Scientist: The target is an HMA domain-containing protein from Clostridium: MSQYKLDINGIVNLSDYSSIYDYIDIVGEEDKLTVNIKDDDRDNYHIICNMLKDKGFDIIGSKKSSSCKYCILAIRKNTIY

The starting minibinder is: SELLELLKSLKKDQKPVASKFALRLVLRALKKFKKSNATASLRFKYNEDGTKTIIFTFKAIEDKIEAIIEIVEKDGKYVLSISIYEIN

Folding the sequences together gives this model.
């Protein structure tokens, strides 16, 4: 089983989102992706969640902690999008 | 492996117009590979000196490859570093 992580600590720009979009697309069907967003950035969180949904991920967990403001666990269910 | 040859080619040419395009080429190549027991991470961080670091790591034990692509971005400039490790 493959393991994938995305860690965002700071500000991302438009070209970074393009790289993130390409990265999450390497995740295989039924593989898990953990996303950690350190800053309390709700816009970034929503953008990432929308990207995941567009690529056929189910978001199975989302929480805040002292070490990351948003921690997203997602599983890719299909690659049709 | 085809991935190893791509990584070596990118490191050898040292002509990427923009460092992020090299990263995107690797990511698109990885999309084509069927991966088993692989580990990958993509990390964006802001350093204390105002520079931005992008780190992509990829480890495929069955293909005996570990690679690290690091991009340091400051004031519109990019410094690309590619490290390739063969796993025995």
């Amino acid at each position: 089983m493959s393991q994938y992580k995305l860690d965002i600590n700071g500000i991302v720009n438009l070209s970074d989102y393009s790289s993130i979009y390409d990265y999450i697309d390497i995740v295989g069907e039924e593989d898990k992706l953990t996303v950690n967003i350190k800053d309390d950035d709700r816009d970034n969180y929503h953008i990432i969640c929308n990207m995941l949904k567009d690529k056929g991920f189910d978001i199975i967990g989302s929480k805040k902690s002292s070490s990351c403001k948003y921690c997203i666990l997602a599983i890719r269910k299909n690659t049709i999008y | 492996s085809e991935l190893l040859e791509l990584l070596k080619s990118l490191k050898k040419d040292q002509k990427p117009v923009a460092s992020k395009f090299a990263l995107r080429l690797v990511l698109r190549a990885l999309k084509k590979f069927k991966k088993s027991n692989a580990t990958a991470s993509l990390r964006f961080k802001y350093n204390e000196d105002g520079t931005k670091t992008i780190i992509f790591t990829f480890k495929a034990i069955e293909d005996k490859i570990e690679a690290i692509i690091e991009i340091v971005e400051k004031d519109g400039k990019y410094v690309l570093s590619i490290s390739i490790y063969e796993i025995n």

Colleague: All structures and binding effects here are predictions, not measurements, and may be mistaken.

Scientist: Briefly, what do the binder edits p.Arg24Lys, p.Leu27Phe and p.Lys45Arg do to binding?

Colleague: Little predicted effect, so the starting design remains our template. Lys24 keeps the salt bridge to target Asp22, Phe27 covers target Asp22 and Tyr23 as leucine does, and position 45 still grazes target Asn9. Preserving charge and hydrophobicity probably explains the tolerance.

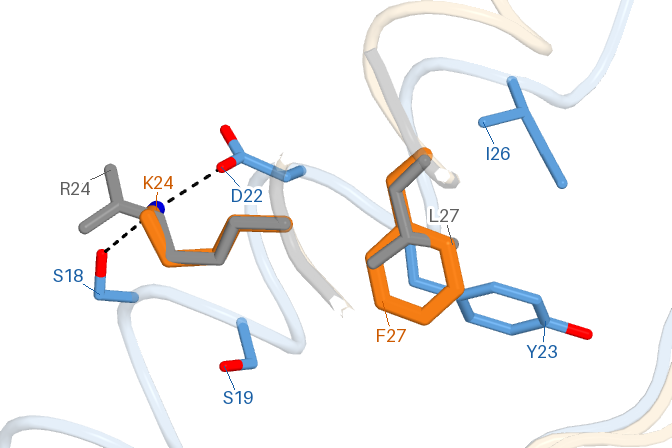
Edits p.Leu27Phe and p.Arg24Lys, old side chains gray and new orange, with target Ser18, Asp22 and Tyr23 in blue. These views use one predicted model apiece and draw its polar contacts as dashes; the description keeps to bonds found in a majority of the models.

Scientist: Should p.Leu27Gln, p.Thr39Leu and p.Lys45His make it bind worse than the template?

Colleague: Yes, far worse in the prediction, with no reliable placement. Thr39 and Lys45 hardly reach the target, whereas Leu27 lies against target Asp22 and Tyr23. Polar glutamine may suit that aromatic ring poorly, though its effect isn't isolated.

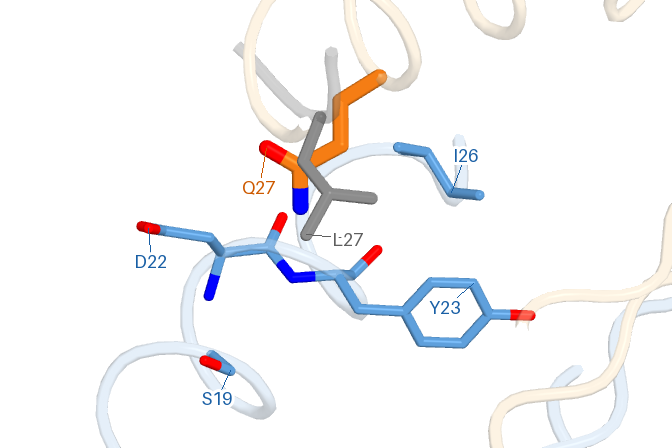
Edit p.Leu27Gln near target Asp22, Tyr23 and Ile26.

Scientist: Would you expect p.Lys20Phe, p.Leu23Gln and p.Leu30Ser to destabilise the complex?

Colleague: Yes, it is likely greatly destabilised. Position 20 loses its bonds to target Ser15 and Asp16. Gln23 gains a hydrogen bond to target Asp22 and Ser30 still meets target Ile26, but binder Leu27 loses its packing. Making two leucines polar may unseat the binder's second helix.

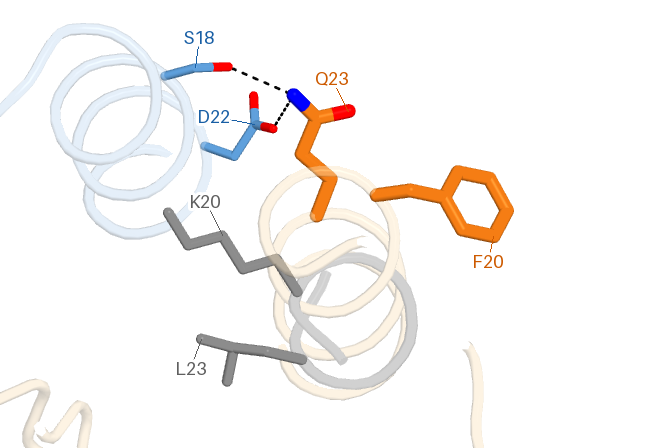
Edits p.Lys20Phe and p.Leu23Gln by target Ser18 and Asp22, with the old binder overlaid on the new pose.

Scientist: How should p.Leu23Lys, p.Lys52Arg and p.Phe56Gln rank against the template?

Colleague: Far below it in predicted binding, without a dependable pose. In the template's second strand, Lys52 pairs with target Asp16 and Phe56 rests against target Tyr23. Arginine keeps the charge, so I suspect the lost ring or the new charge at 23.

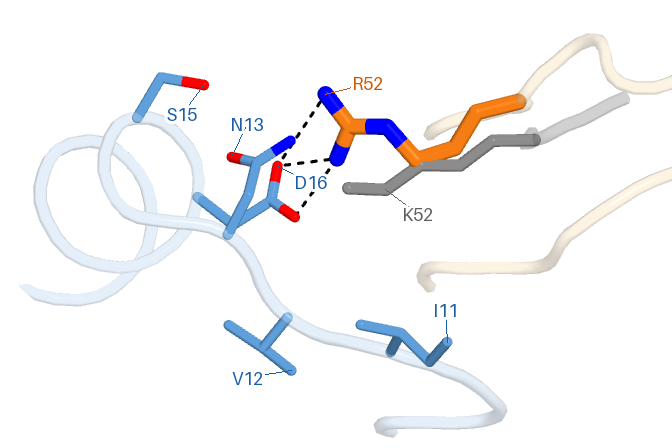
Edit p.Lys52Arg near target Ile11, Asn13 and Asp16.

Scientist: What about p.Phe44Gly, p.Tyr46Phe and p.Lys52Arg?

Colleague: They sharply impair predicted binding. Phe44, in the binder's first strand, nestles among target Leu6, Val12 and Ile20, and glycine has no side chain to fill that space. The pose shifts: Phe46 takes over the backbone bonds to target Asp7 and Asn9, while Gly44 pairs with target Lys5 and Asp7. The strand seems to slide to refill the hydrophobic patch.

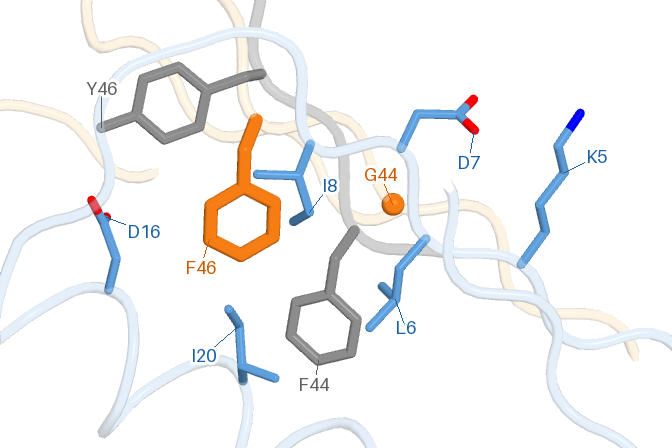
Edits p.Tyr46Phe and p.Phe44Gly by target Leu6, Ile8 and Ile20, with the old binder overlaid on the new pose.

Scientist: Should p.Leu27Val, p.Phe44Lys and p.Phe56Val weaken binding?

Colleague: Yes, the predicted loss is large. Lys44 forms a salt bridge with target Asp16 but gives up phenylalanine's hydrophobic contacts and strand pairing. Neither valine reaches target Tyr23. A new charge pair apparently cannot replace so much nonpolar packing.

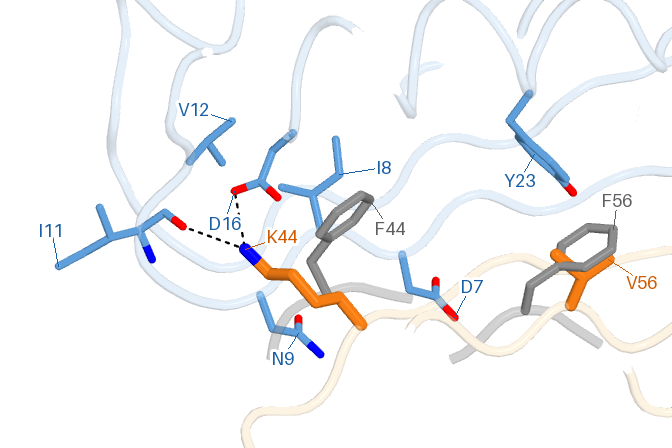
Edits p.Phe44Lys and p.Phe56Val with target Val12, Asp16 and Tyr23.

Scientist: Would p.Thr39Lys and p.Lys45Asp destabilise the complex?

Colleague: No, it is likely stabilised, and this becomes the template. Both old side chains, on the binder's first strand, only skim the target. Now the longer Lys39 lies along target Gln3, and Asp45 hydrogen-bonds to target Asn9, whose amide suits a carboxylate. This trial can't say which edit helps, or whether those contacts are the cause.

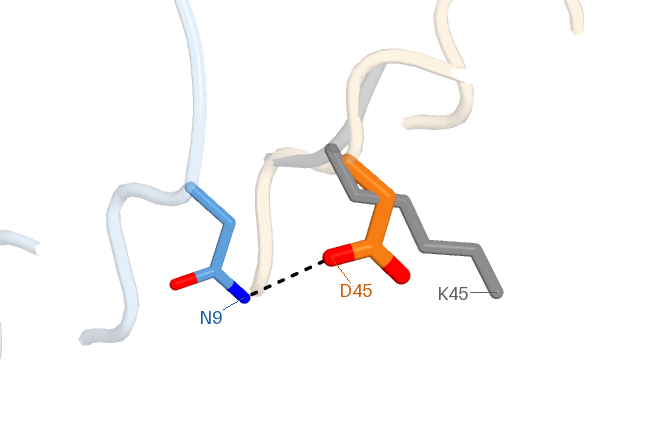
Edit p.Lys45Asp beside target Asn9.

Scientist: Where do p.Lys31Ala and p.Lys34Arg rank against this new template?

Colleague: Level in predicted binding, so neither is kept. Ala31 loses the salt bridge to target Asp25 but touches both it and target Ile26, suggesting the bridge is dispensable. Binder loop position 34 makes no lasting contact either way.

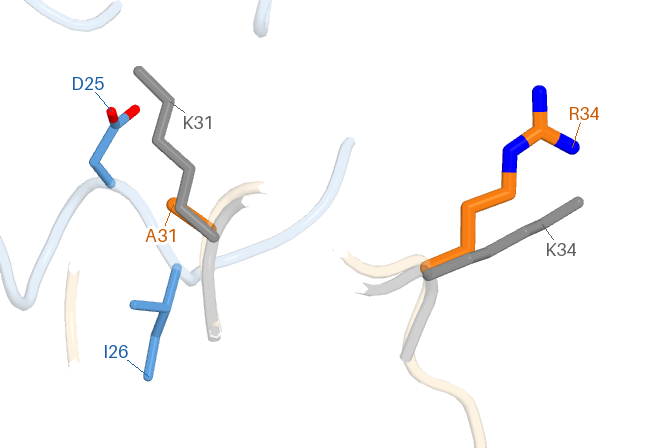
Edits p.Lys31Ala and p.Lys34Arg near target Asp25 and Ile26.

Scientist: Briefly, p.Lys35Tyr, p.Ala38Ser and p.Lys52Tyr?

Colleague: No real effect is predicted, and the template stands. Tyr35 lets go of target Ile26, while Ser38 retains the backbone bonds to target Ser2 and Gln3. Tyr52 trades the salt bridge with target Asp16 for hydrogen bonds and packing with it and target Asn13, which may compensate.

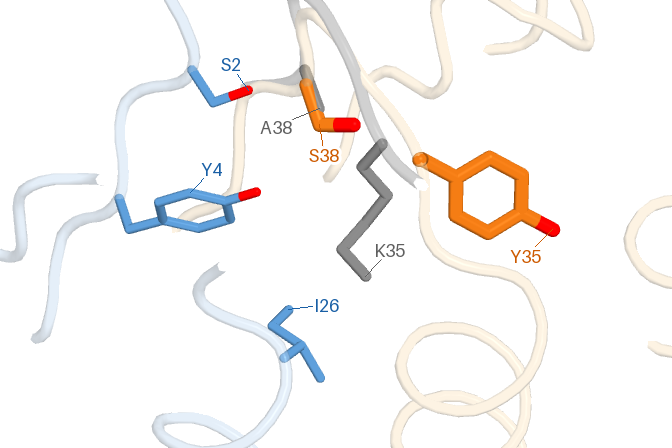
Edits p.Ala38Ser and p.Lys35Tyr with target Ser2, Tyr4 and Ile26.

Scientist: Should a variant with p.Arg24Lys and p.Ala40Val bind worse?

Colleague: No, it is expected to bind about the same, and isn't adopted. Lys24 again holds target Asp22. Val40 keeps its strand pairing and adds packing against target Tyr23, but binder Leu42 loses target Ile20. The extra bulk seems to fit without a net benefit.

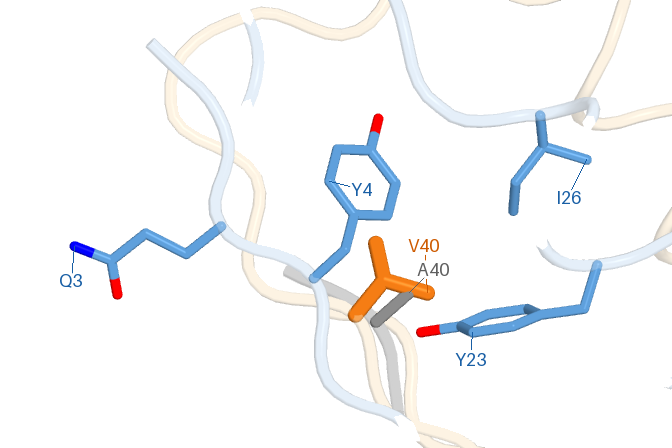
Edit p.Ala40Val among target Gln3, Tyr4 and Tyr23.

Scientist: Would you expect p.Lys31Ala, p.Lys35Thr and p.Ala38Val to destabilise the complex?

Colleague: No, stability likely stays about the same, and so does the template. The two lysines' bonds to target Asp25 and the target's Ile26 backbone disappear, while Val38 gains contact with target Tyr4. These changes may cancel, or each may matter little.

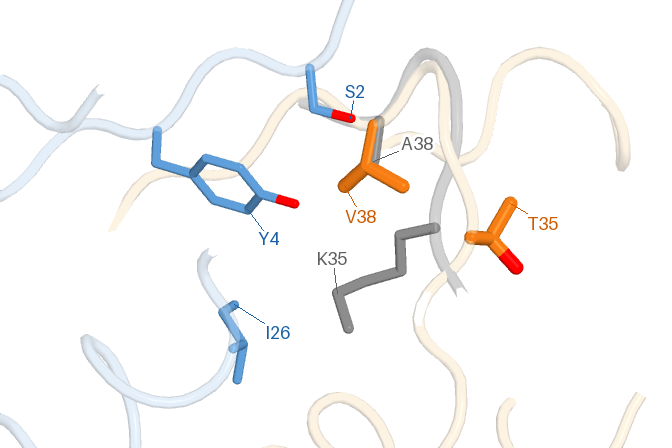
Edits p.Ala38Val and p.Lys35Thr near target Ser2, Tyr4 and Ile26.

Scientist: How do p.Lys35Thr and p.Ala38Val rank when joined by p.Lys39Glu?

Colleague: Level with the template in the prediction, so they aren't carried forward. Thr35 and Val38 behave as before, and Glu39 only brushes target Gln3. Tolerating this reversal suggests that position 39 needs no positive charge.

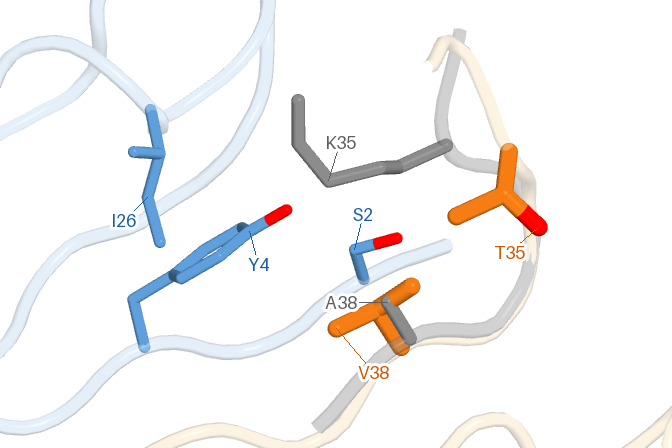
Edits p.Ala38Val and p.Lys35Thr in this variant, with target Ser2, Tyr4 and Ile26.

Scientist: What do p.Arg28Gln and p.Asp45Phe do to binding?

Colleague: Essentially nothing, as modelled, so the template stays. Gln28 drops a salt bridge to target Asp22, which binder Arg24 also serves. Phe45 loses the hydrogen bond to target Asn9, so that bond alone probably doesn't explain the earlier gain.

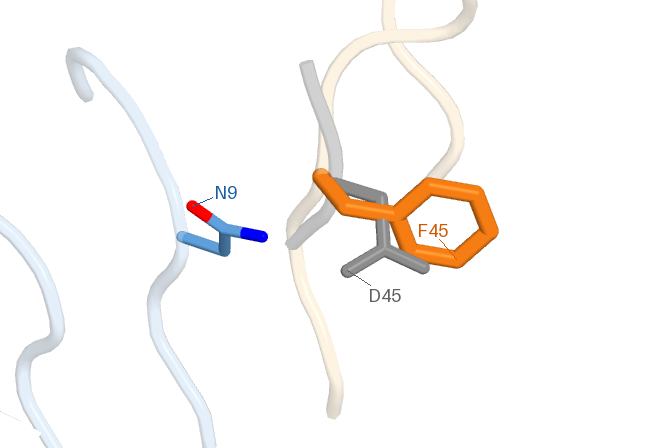
Edit p.Asp45Phe beside target Asn9.

Scientist: Should p.Lys34Arg, p.Ala38Val and p.Ser81Thr bind worse than the template?

Colleague: No, better binding is predicted, and this becomes the template. Arg34 hydrogen-bonds to the backbone of target Ile26, replacing binder Lys35 there, and binder Asn37 gains contacts with target Ser2. Val38 keeps its backbone bonds, while Thr81, in the fourth strand, has no stable target contact. The loop may sit better, but Arg34 and Val38 each appear in neutral variants too, so no single edit earns the credit.

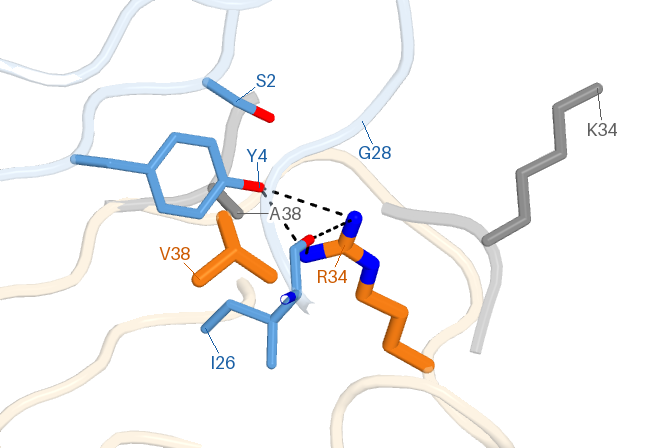
Edits p.Ala38Val and p.Lys34Arg with target Ser2, Tyr4 and Ile26.

Scientist: Would p.Tyr46Leu, p.Asp49Ser and p.Lys59Arg destabilise that complex?

Colleague: No, stability is likely about unchanged, and the template holds. Tyr46 only grazes the target in this template, and Leu46 pairs with target Asn9 through its backbone, which needs no ring. Binder positions 49 and 59 engage nothing on the target consistently.

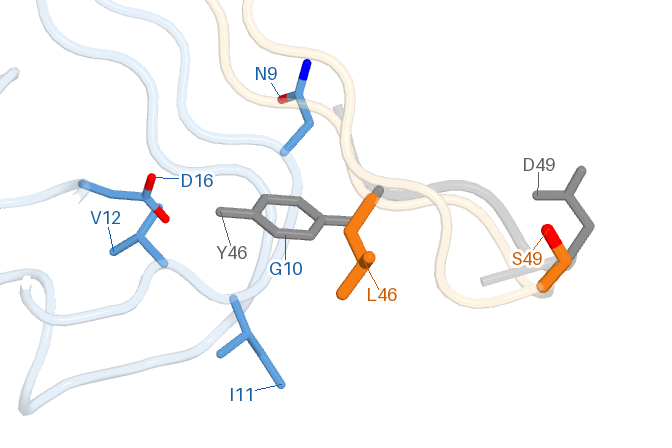
Edits p.Tyr46Leu and p.Asp49Ser near target Asn9, Gly10 and Ile11.

Scientist: How should p.Ala40Met, p.Leu42Arg and p.Tyr46Ile rank?

Colleague: Far below the template in predicted binding, with no trustworthy pose. The template's Ala40 sits against target Tyr4, and its Leu42 among target Leu6, Ile20 and Tyr23. Burying arginine there is probably costly, and methionine may crowd the paired strands, though the effects aren't separated.

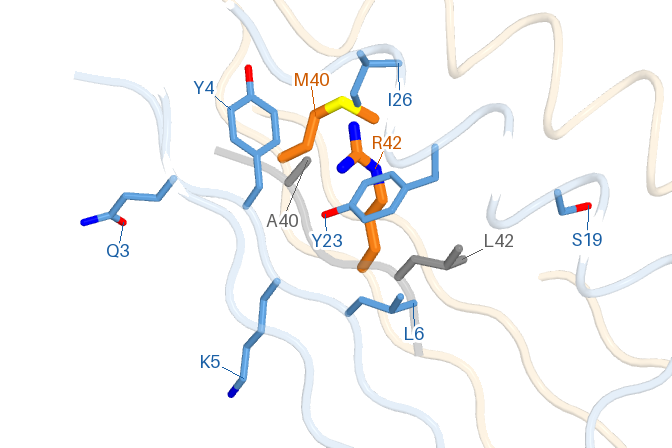
Edits p.Leu42Arg and p.Ala40Met, overlaid on the earlier pose, by target Tyr4, Leu6 and Tyr23.

Scientist: And the effect of p.Lys20Met with p.Tyr46Leu?

Colleague: Hardly any is predicted, so neither is kept. Met20 gives up the hydrogen bond to target Ser15 and the salt bridge to target Asp16, while position 46 stays marginal. Losing those bonds therefore seems insufficient to explain the large drop in the trial containing p.Lys20Phe.

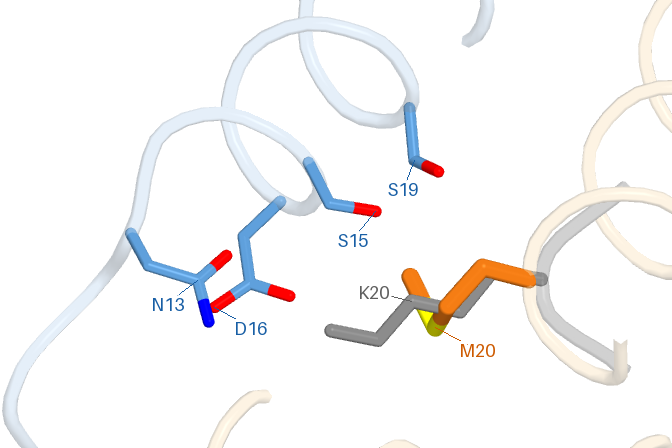
Edit p.Lys20Met near target Ser15, Asp16 and Ser19.

Scientist: Which design comes out best overall?

Colleague: The one carrying p.Lys34Arg, p.Ala38Val, p.Thr39Lys, p.Lys45Asp and p.Ser81Thr. It has a confidently modelled interface and is predicted to bind better than the start: SELLELLKSLKKDQKPVASKFALRLVLRALKKFRKSNVKASLRFDYNEDGTKTIIFTFKAIEDKIEAIIEIVEKDGKYVLTISIYEIN

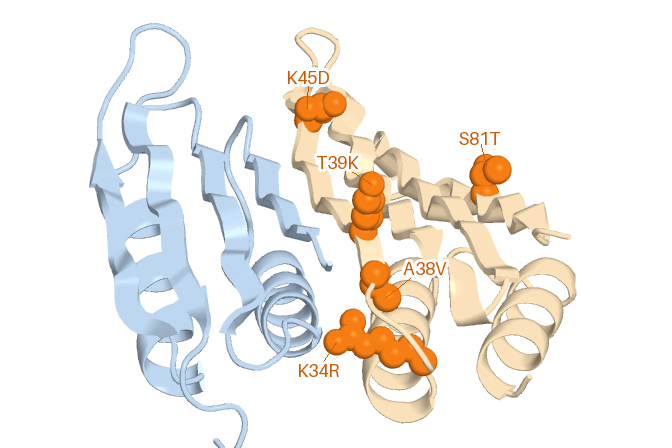
The final complex, target pale blue and binder pale orange, with side chains changed from the start as orange spheres.

Scientist: So what does this target want from a binder?

Colleague: The predictions favour a binder strand, residues 38 to 44, pairing its backbone with the target from Gln3 to Asn9. They favour a small side chain at 40, with hydrophobic Leu42 and Phe44 covering the patch around target Leu6 and Ile20. Phe56 and a leucine or phenylalanine at 27 complete the packing around target Tyr23.

Around that core, the best design has a positive residue at 24 facing target Asp22, Arg34 at the backbone of target Ile26, and Lys39 and Asp45 along the strand, though many outer polar contacts appear replaceable. Avoid stripping down the large core side chains or making them polar or charged: every variant that includes such an edit is predicted to bind far worse.